Side-chain replacements in a minibinder against a PadR-family regulator

The target was a transcription regulator PadR N-terminal domain-containing protein from Bacillota. The binding site ran across its β-strands and the neighbouring helices and loops, a surface that mixed acidic side chains, exposed backbone and small nonpolar patches.

Target sequence: MAREKFQTLTEQMFYILLCLQSECYGMDIMEKVRTMTNERVSVGPGTLYNLLESFVKAGMICETKVEGRRRNYLITDTGMQALETEYQRLTALTADYRQYVVSKGGHSDENNKTQI

Starting binder, a helical design of 90 residues: SLEELMAQLTPENELEAFYALVRALHEVTRRWRQGDRTLPTEDVETVFGDTEILMERFRGRPEFEVQYRVLEAFRDSLRRILAAQAAAAQ

Co-folded model of the target and the binder:
């Protein structure tokens, strides 16, 4: 029961995993997240390394190259499943917003769109 | 190369073999996820066999527990791919 509450991804987690669909050096991830989100999302170095460590321990990403302190990472199938699950959750969330806020906002055009 | 590493596994190269296998597994599962049904069954069977070899090598070794779980998840996905390919052949 309680574990179900901790299976969603924060935005930082989501974008880190998106970046790791390609093999990536750990320090490059901060810039990639910033760039791909037009600076809406940033990850500090301490937070980044804590998340990467957690993802590795959970088997969601894998180290694929270690040269001294340089570590490359790549998403695993477990990590891809987490992305897909989160994508489906967000899709349902936005659909509910459309149904219960946009449609209940009083526009009758929604009824006409369902003919045919 | 993954083939060369798997042909001659040693304590010195087993982690490199794991890294190479994860890259191959990632590519196979990516192709399937994206709808590529030209993925040959033989290629899936090859990486499936390699996965089982490394899983057995890492079994019961605490220093490789995470690697074992990563491979286990990939193996389960490959089983589903193989089952789908077999169903499509009917």

All structures and binding effects described here came from computational prediction, and none was measured.

The starting binder met the target with helices 2 and 4. On helix 2, F18 and V22 rested against target C62, Y19 lay over target E63 and T64, and H26 sat against target L74 and I75. Binder R23 formed a salt bridge with target E23, while binder R33 formed one with target D77 and leaned on M80. On helix 4, R69 hydrogen-bonded to the backbone of target K57, V70 covered target G59 and T76, F74 lay against target T76 and D77, and S77 hydrogen-bonded to target D77. Each step was built on and compared with the best design up to that point, called the baseline.

Step 1. F74→L vs. the baseline: predicted to be far weaker. The phenyl ring on helix 4 had lain against target T76 and D77, and with leucine in its place the binder could not be positioned reliably on the target. Leucine is also hydrophobic, but it is smaller and lacks a flat face. Since this was the only replacement, the position probably needed the size or shape of a ring. F74 was retained.

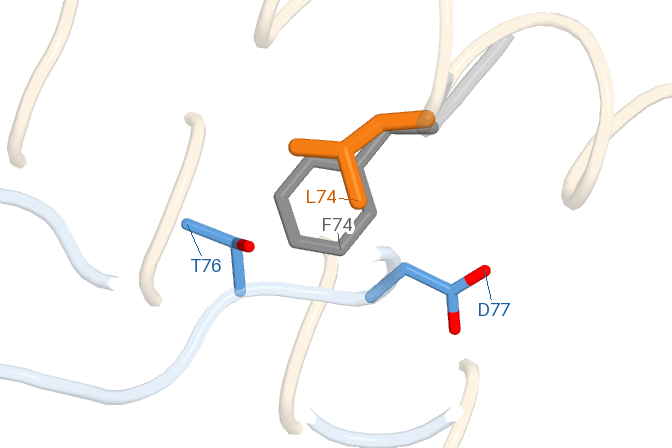
F74→L laid onto the baseline pose near target T76 and D77, with the old side chain in gray, the new one in orange and target residues in blue. In every panel, a dashed line is a polar contact in that particular model; the description keeps to bonds found in a majority of the models.

Step 2. Applied to this binder, R37→E with P40→S was predicted to be highly detrimental to binding. Both positions lay in a binder loop with no lasting contact with the target, yet the variant gave no trustworthy complex. The contacts did not explain this. Removing a proline can loosen a loop, and making the binder more negative might disfavor an acidic site, but neither possibility was tested separately. The baseline stood.

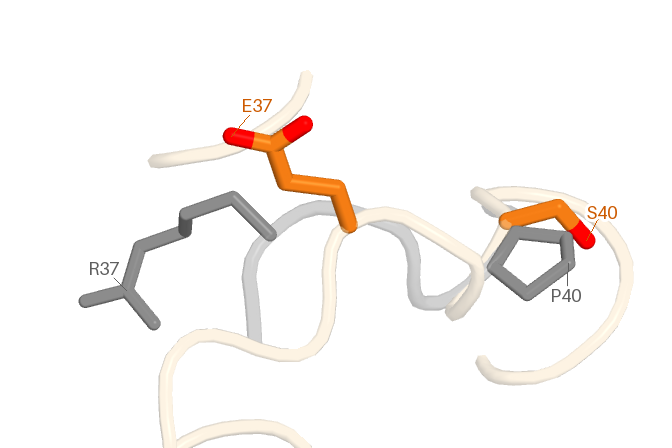
The loop replacements R37→E and P40→S laid onto the baseline pose, with no target residue near enough to be drawn.

Step 3. The model suggested that R33→H with V66→A left affinity far lower than before. R33 on helix 2 had paired with target D77 and rested on M80, whereas V66 on helix 4 had only grazed target V56, K57 and G59. The variant's placement was too uncertain to assign new contacts. Histidine is shorter than arginine and mostly uncharged, so a lost salt bridge was a plausible cause, although the smaller alanine could have contributed. Neither replacement was kept.

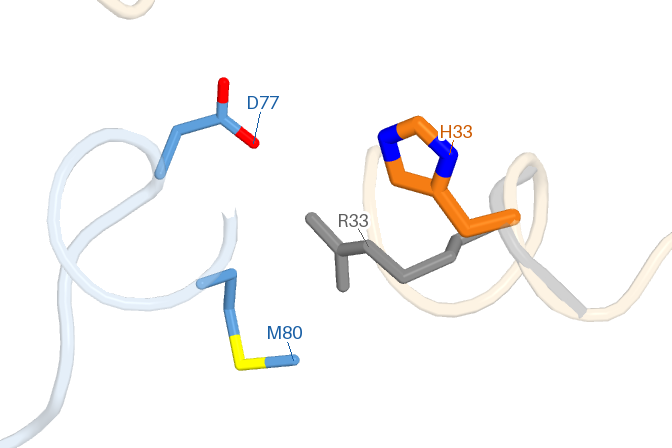
R33→H superposed on the baseline pose, beside target D77 and M80.

Step 4. Our model suggested that R33→V, R69→W and V70→F together severely hindered recognition of the target. No dependable binding mode emerged. Valine could not reproduce the salt bridge from binder R33 to target D77, and tryptophan replaced the flexible arginine that had reached the backbone of target K57. Phenylalanine added bulk where binder V70 already sat against target G59 and T76. Any of these might have been responsible, and all were dropped.

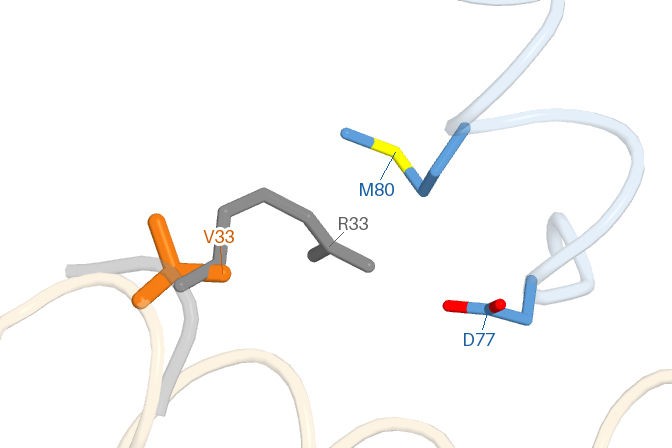
R33→V laid onto the baseline pose, with target D77 and M80.

Step 5. With F18→L, V70→H and S77→K, the binder was expected to bind the target much less readily. In the baseline, F18 had touched target C62, V70 had covered target G59 and T76, and S77 had hydrogen-bonded to target D77. The variant could not be placed with confidence. A lysine near an aspartate looks attractive, but its long chain may not fit where a serine already reaches, and histidine may have been too large for the valine's space. The effects could not be separated, and the baseline was unchanged.

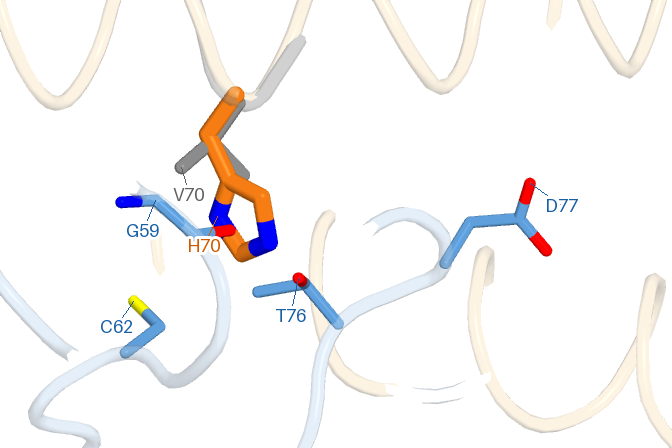
V70→H overlaid on the baseline pose, among target G59, C62, T76 and D77.

Step 6. The H26→Y, V66→W and S77→K replacements badly compromised predicted affinity. Binder H26 had been seated against target L74 and I75, V66 had skimmed the surface around target K57, and S77 had bonded to target D77. Every new side chain was larger than the old one, so crowding across both helices was a reasonable inference, although there was no reliable complex in which to check it. The set was discarded.

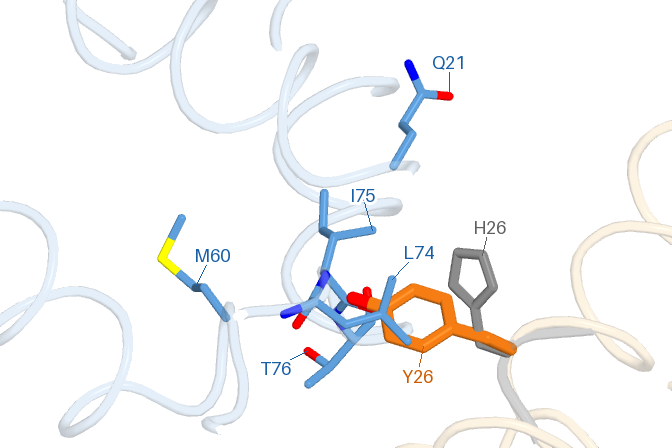
H26→Y laid onto the baseline pose, near target Q21, M60, L74, I75 and T76.

Step 7. R23→K with A73→L vs. the baseline: computed to be far weaker. R23 on helix 2 had formed the salt bridge with target E23, and A73 on helix 4 had lightly brushed target D77 and T78. How the variant would sit remained unresolved. Lysine keeps the positive charge but lacks arginine's reach and broad hydrogen-bonding head, while leucine brings nonpolar bulk to a polar patch. Either could have accounted for the loss, and neither was carried forward.

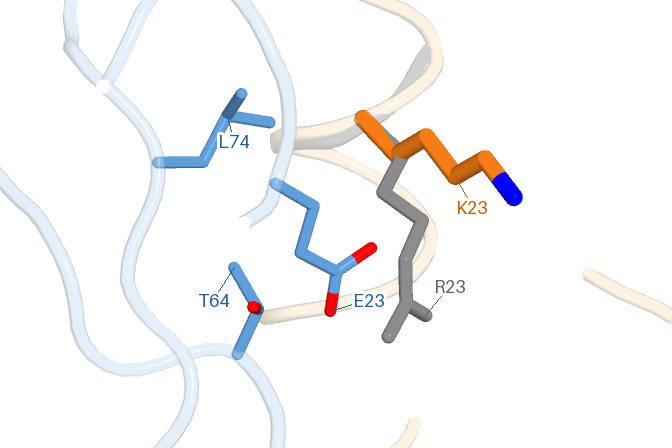
R23→K superposed on the baseline pose, with target E23, T64 and L74.

Step 8. Applied to this binder, V66→I with F74→Y was predicted to be highly beneficial for binding. Both lay on helix 4. I66 settled against target K57, which valine had only grazed. Y74 preserved the ring's contact with target T76 and D77 and added a hydrogen bond to the D77 backbone. This agreed with step 1, since tyrosine keeps the flat ring that leucine lacked and also offers a hydroxyl. The gain could not be assigned to one replacement, and the pair became the new baseline.

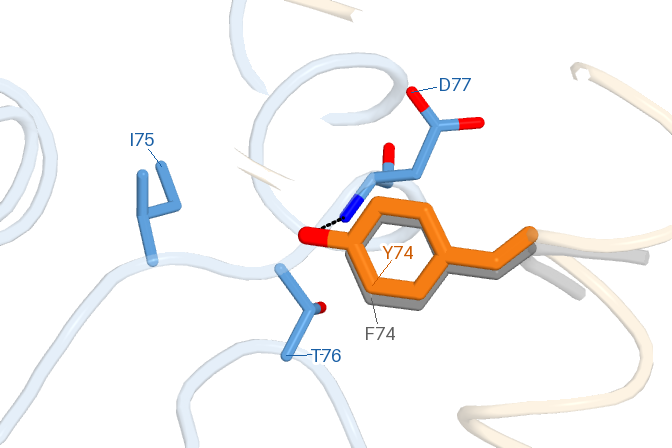
F74→Y beside target I75, T76 and D77.

Step 9. The model suggested that I66→Y with S77→E left affinity much lower than before. The baseline had I66 against target K57 and S77 bonded to target D77, but the variant had no well-defined bound arrangement. Glutamate in place of that serine would probably be repelled by the aspartate, and tyrosine may have been too bulky beside target K57. The baseline kept I66 and S77.

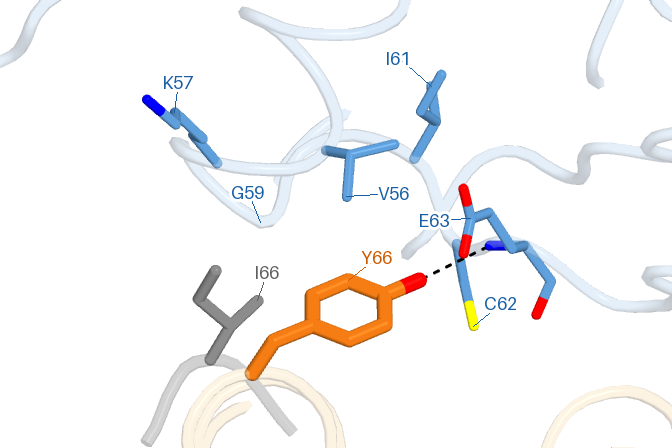
I66→Y with nearby target residues, including V56, K57, G59 and C62.

Step 10. Our model suggested that Y19→R enhanced recognition of the target. The tyrosine on helix 2 had lain across target C62, E63 and T64. Arginine still ran along E63 and T64, and it added both a salt bridge to the E63 side chain and a hydrogen bond to its backbone. Elsewhere, binder V70 gained contact with target C62. Arginine appeared to suit this acidic strand because its stem could supply packing while its charged tip made polar bonds. R19 entered the baseline.

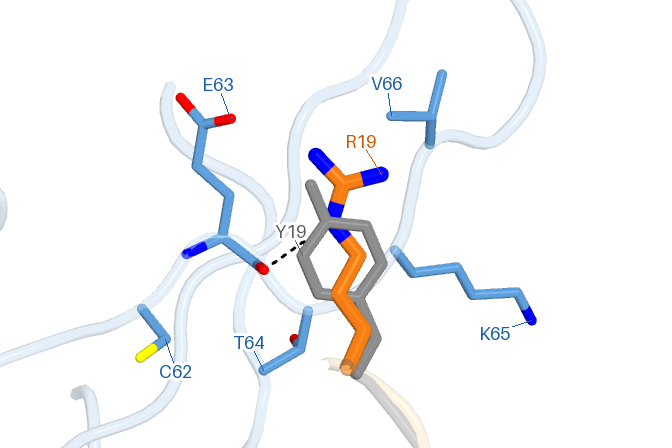
Y19→R along target C62, E63, T64, K65 and V66.

Step 11. With R19→K, R23→E and T29→I, all on helix 2, the binder was predicted to bind far less readily. K19 touched target T64 but lost the bonds to target E63, despite keeping the charge. Binder R23 had paired with target E23 and bonded to the backbone of T64, whereas the new glutamate put a negative charge close to target E23. Binder position 29 only brushed target D77, before and after. The changes at 19 and 23 were therefore the likelier causes, and the whole set was rejected.

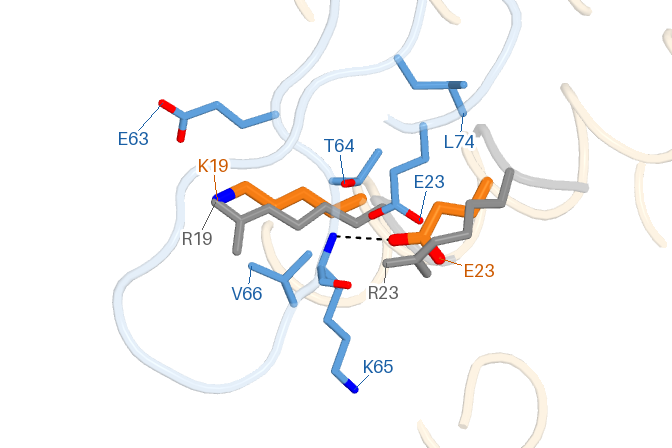
R19→K and R23→E with nearby target residues, including E23, E63 and T64.

Step 12. The R19→F and T46→S replacements sharply compromised modelled affinity. F19 lay on target C62, E63 and T64, much as the original tyrosine had, but it could form neither the salt bridge nor the backbone hydrogen bond to E63. Binder V70 also lost its contact with target C62. Position 46 on helix 3 had no persistent target contact in either form, which pointed toward position 19 without excluding an effect on the binder's fold. R19 and T46 stayed.

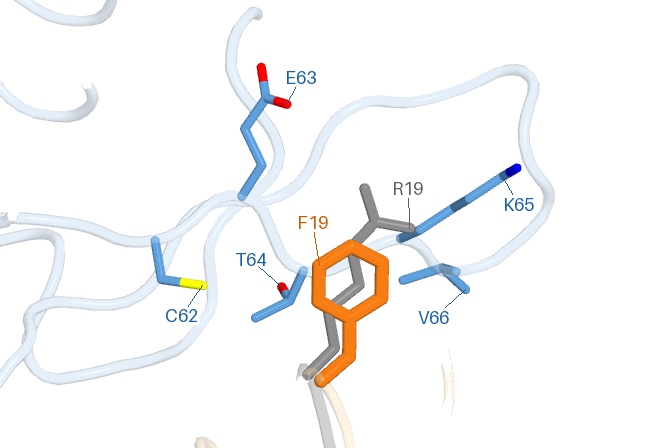
R19→F against the target segment from C62 to V66.

Step 13. Q67→R vs. the baseline: roughly equivalent in predicted binding. Although position 67 belonged to helix 4, neither glutamine nor arginine engaged the target consistently. Extra positive charge apparently offered little when it had no partner, in contrast to the arginine placed beside target E63 in step 10. The baseline kept Q67.

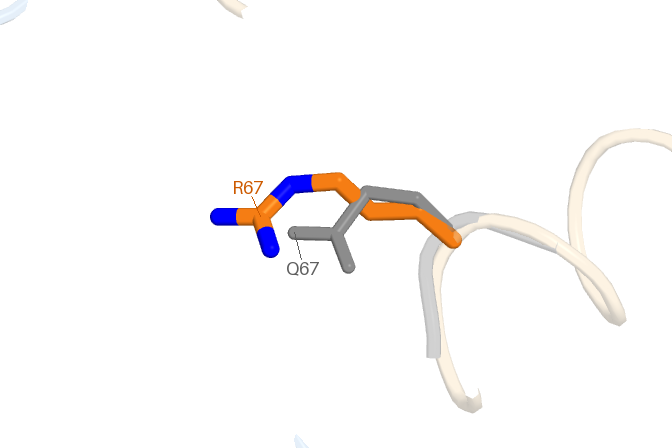
Q67→R on the binder, with no target residue close enough to be shown.

Step 14. Applied to this binder, the combination of R30→Q, I66→V and A73→N was predicted to be beneficial for binding. On helix 2, R30 had lacked a steady partner, whereas Q30 hydrogen-bonded to target Q21 and rested on M80. On helix 4, N73 hydrogen-bonded to target T78 and Q81, where alanine had hardly reached the surface. Valine, restored at 66, maintained the contact with target K57, so isoleucine was not required for it. The new amides, which can both donate and accept hydrogen bonds, probably supplied the gain, although neither was tested alone. All three replacements entered the baseline.

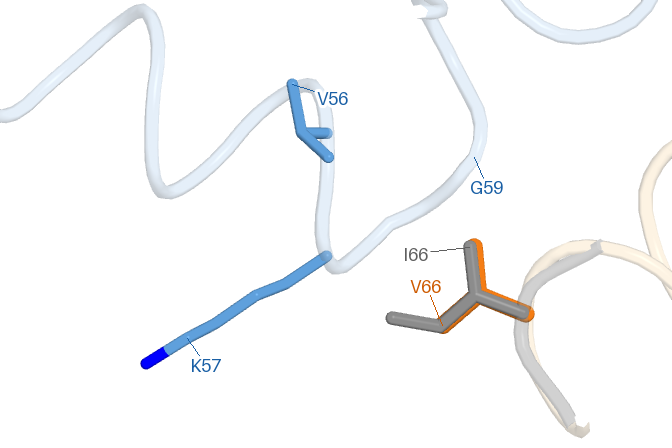
I66→V next to target V56, K57 and G59.

Step 15. The model suggested that R19→G, H26→M and N73→E left affinity far below that of the baseline. No convincing bound structure was obtained. Glycine removed the side chain that had engaged target E63, T64 and V66, and it tends to destabilize helices. Binder H26 had by now been hydrogen-bonding to the backbone of target Q21 and I75, a role methionine is poorly equipped to fill. Glutamate replaced the amide bonded to target T78 and Q81 and would bring negative charge near target D77. Each was a plausible liability, and none was kept.

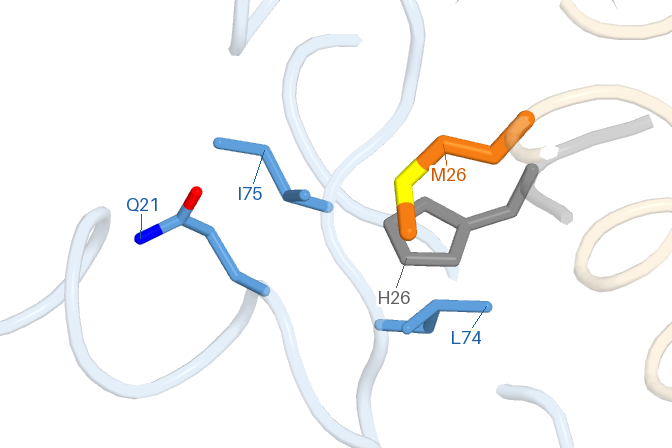
H26→M beside target Q21, L74 and I75.

Step 16. Our model suggested that F18→Y had little effect on recognition of the target. The ring on helix 2 rested on target C62 in both forms, and the hydroxyl gained no bond to the target. The salt bridge from binder R19 to target E63 and the contact from binder V70 to target C62 both disappeared. The contacts did not explain why these losses cost so little, which cautioned against crediting step 10 to the salt bridge alone. F18 remained in the baseline.

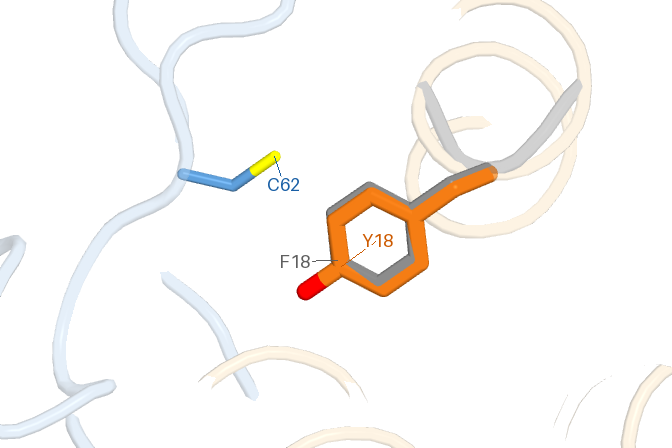
F18→Y against target C62.

Step 17. With R33→E, the binder was expected to bind the target far less readily. In the baseline, this helix 2 arginine had formed salt bridges with target D77 and E84 while lying along M80. After the charge reversal, the binder could no longer be located reliably on the target. This step isolated position 33, and the likeliest reading was that glutamate exchanged attraction to the acidic patch for repulsion. R33 was retained.

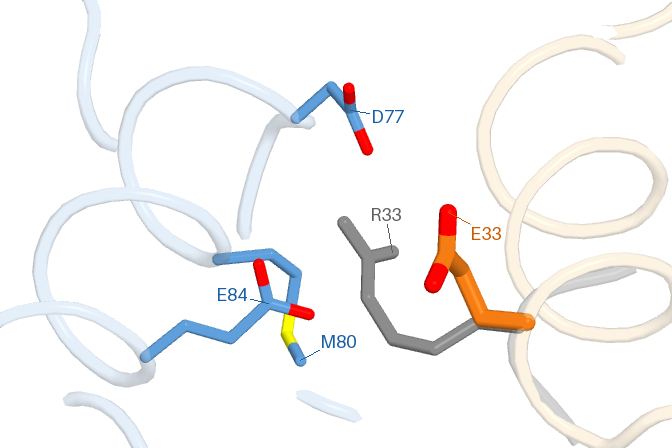
R33→E laid onto the baseline pose, with target D77, M80 and E84.

Step 18. The R19→K, R33→K and V66→F replacements greatly compromised predicted affinity. The arginines had engaged target E63 and the D77/E84 patch, respectively, and binder V66 had rested on target K57. The variant's contacts could not be established. Net charge was unchanged, so charge alone did not sustain the modelled interface. Lysine may have lacked the necessary reach and geometry, as its contacts in step 11 suggested, or phenylalanine may have crowded target K57. The variant was not adopted.

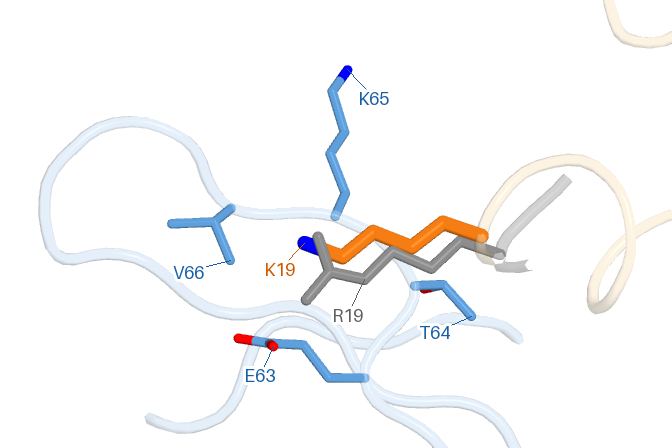
R19→K near target E63, T64, K65 and V66.

The best design overall was the baseline set in step 14, which was predicted to bind far better than the starting binder. It carried Y19→R, R30→Q, A73→N and F74→Y, with position 66 back at its original valine, and its interface was modelled with confidence.

Final sequence: SLEELMAQLTPENELEAFRALVRALHEVTQRWRQGDRTLPTEDVETVFGDTEILMERFRGRPEFEVQYRVLENYRDSLRRILAAQAAAAQ

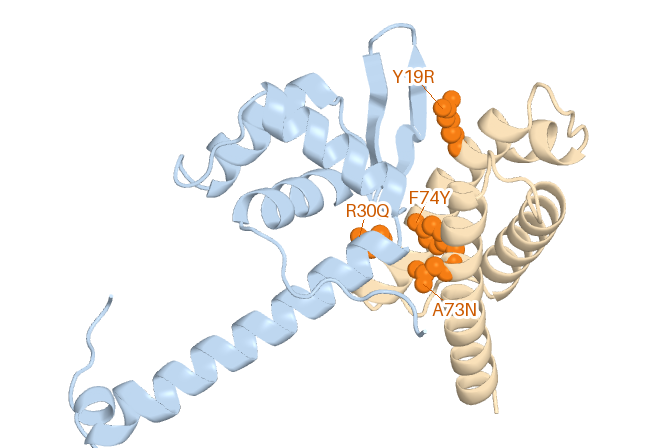
The whole final complex, with the target in pale blue, the binder in pale orange and the side chains that differ from the start as orange spheres.

Taken together, the predictions favored a binder whose helix 2 presented arginines to the target's acidic residues: R19 to E63, R23 to E23, and R33 to D77 and E84. These side chains also lay along the target surface, and R19 and R23 bonded to its backbone. Single replacements supported arginine at 19 and 33, while the evidence at 23 came only from combinations. On the same helix, an aromatic ring at 18, either phenylalanine or tyrosine, joined V22 over target C62. Binder H26 bonded to the backbone of target Q21 and I75, and Q30 reached target Q21 and M80.

On helix 4, the predictions favored an aromatic ring at 74 over target T76 and D77, with tyrosine adding a backbone hydrogen bond. The best designs had compact nonpolar residues nearby, valine or isoleucine at 66 and valine at 70, along with R69 bonded to the backbone of target K57. Small neutral polar residues served the target's polar helix, N73 facing T78 and Q81 and S77 facing D77.

The clearest things to avoid were glutamate at binder position 33 and leucine at 74. Variants with lysine in place of the helix 2 interface arginines, acidic residues at 23, 73 or 77, lysine at 77, rings at 66 or 70, a replaced H26, or an altered loop at 37 and 40 also fared poorly in the predictions, although each of those changes was only seen alongside others.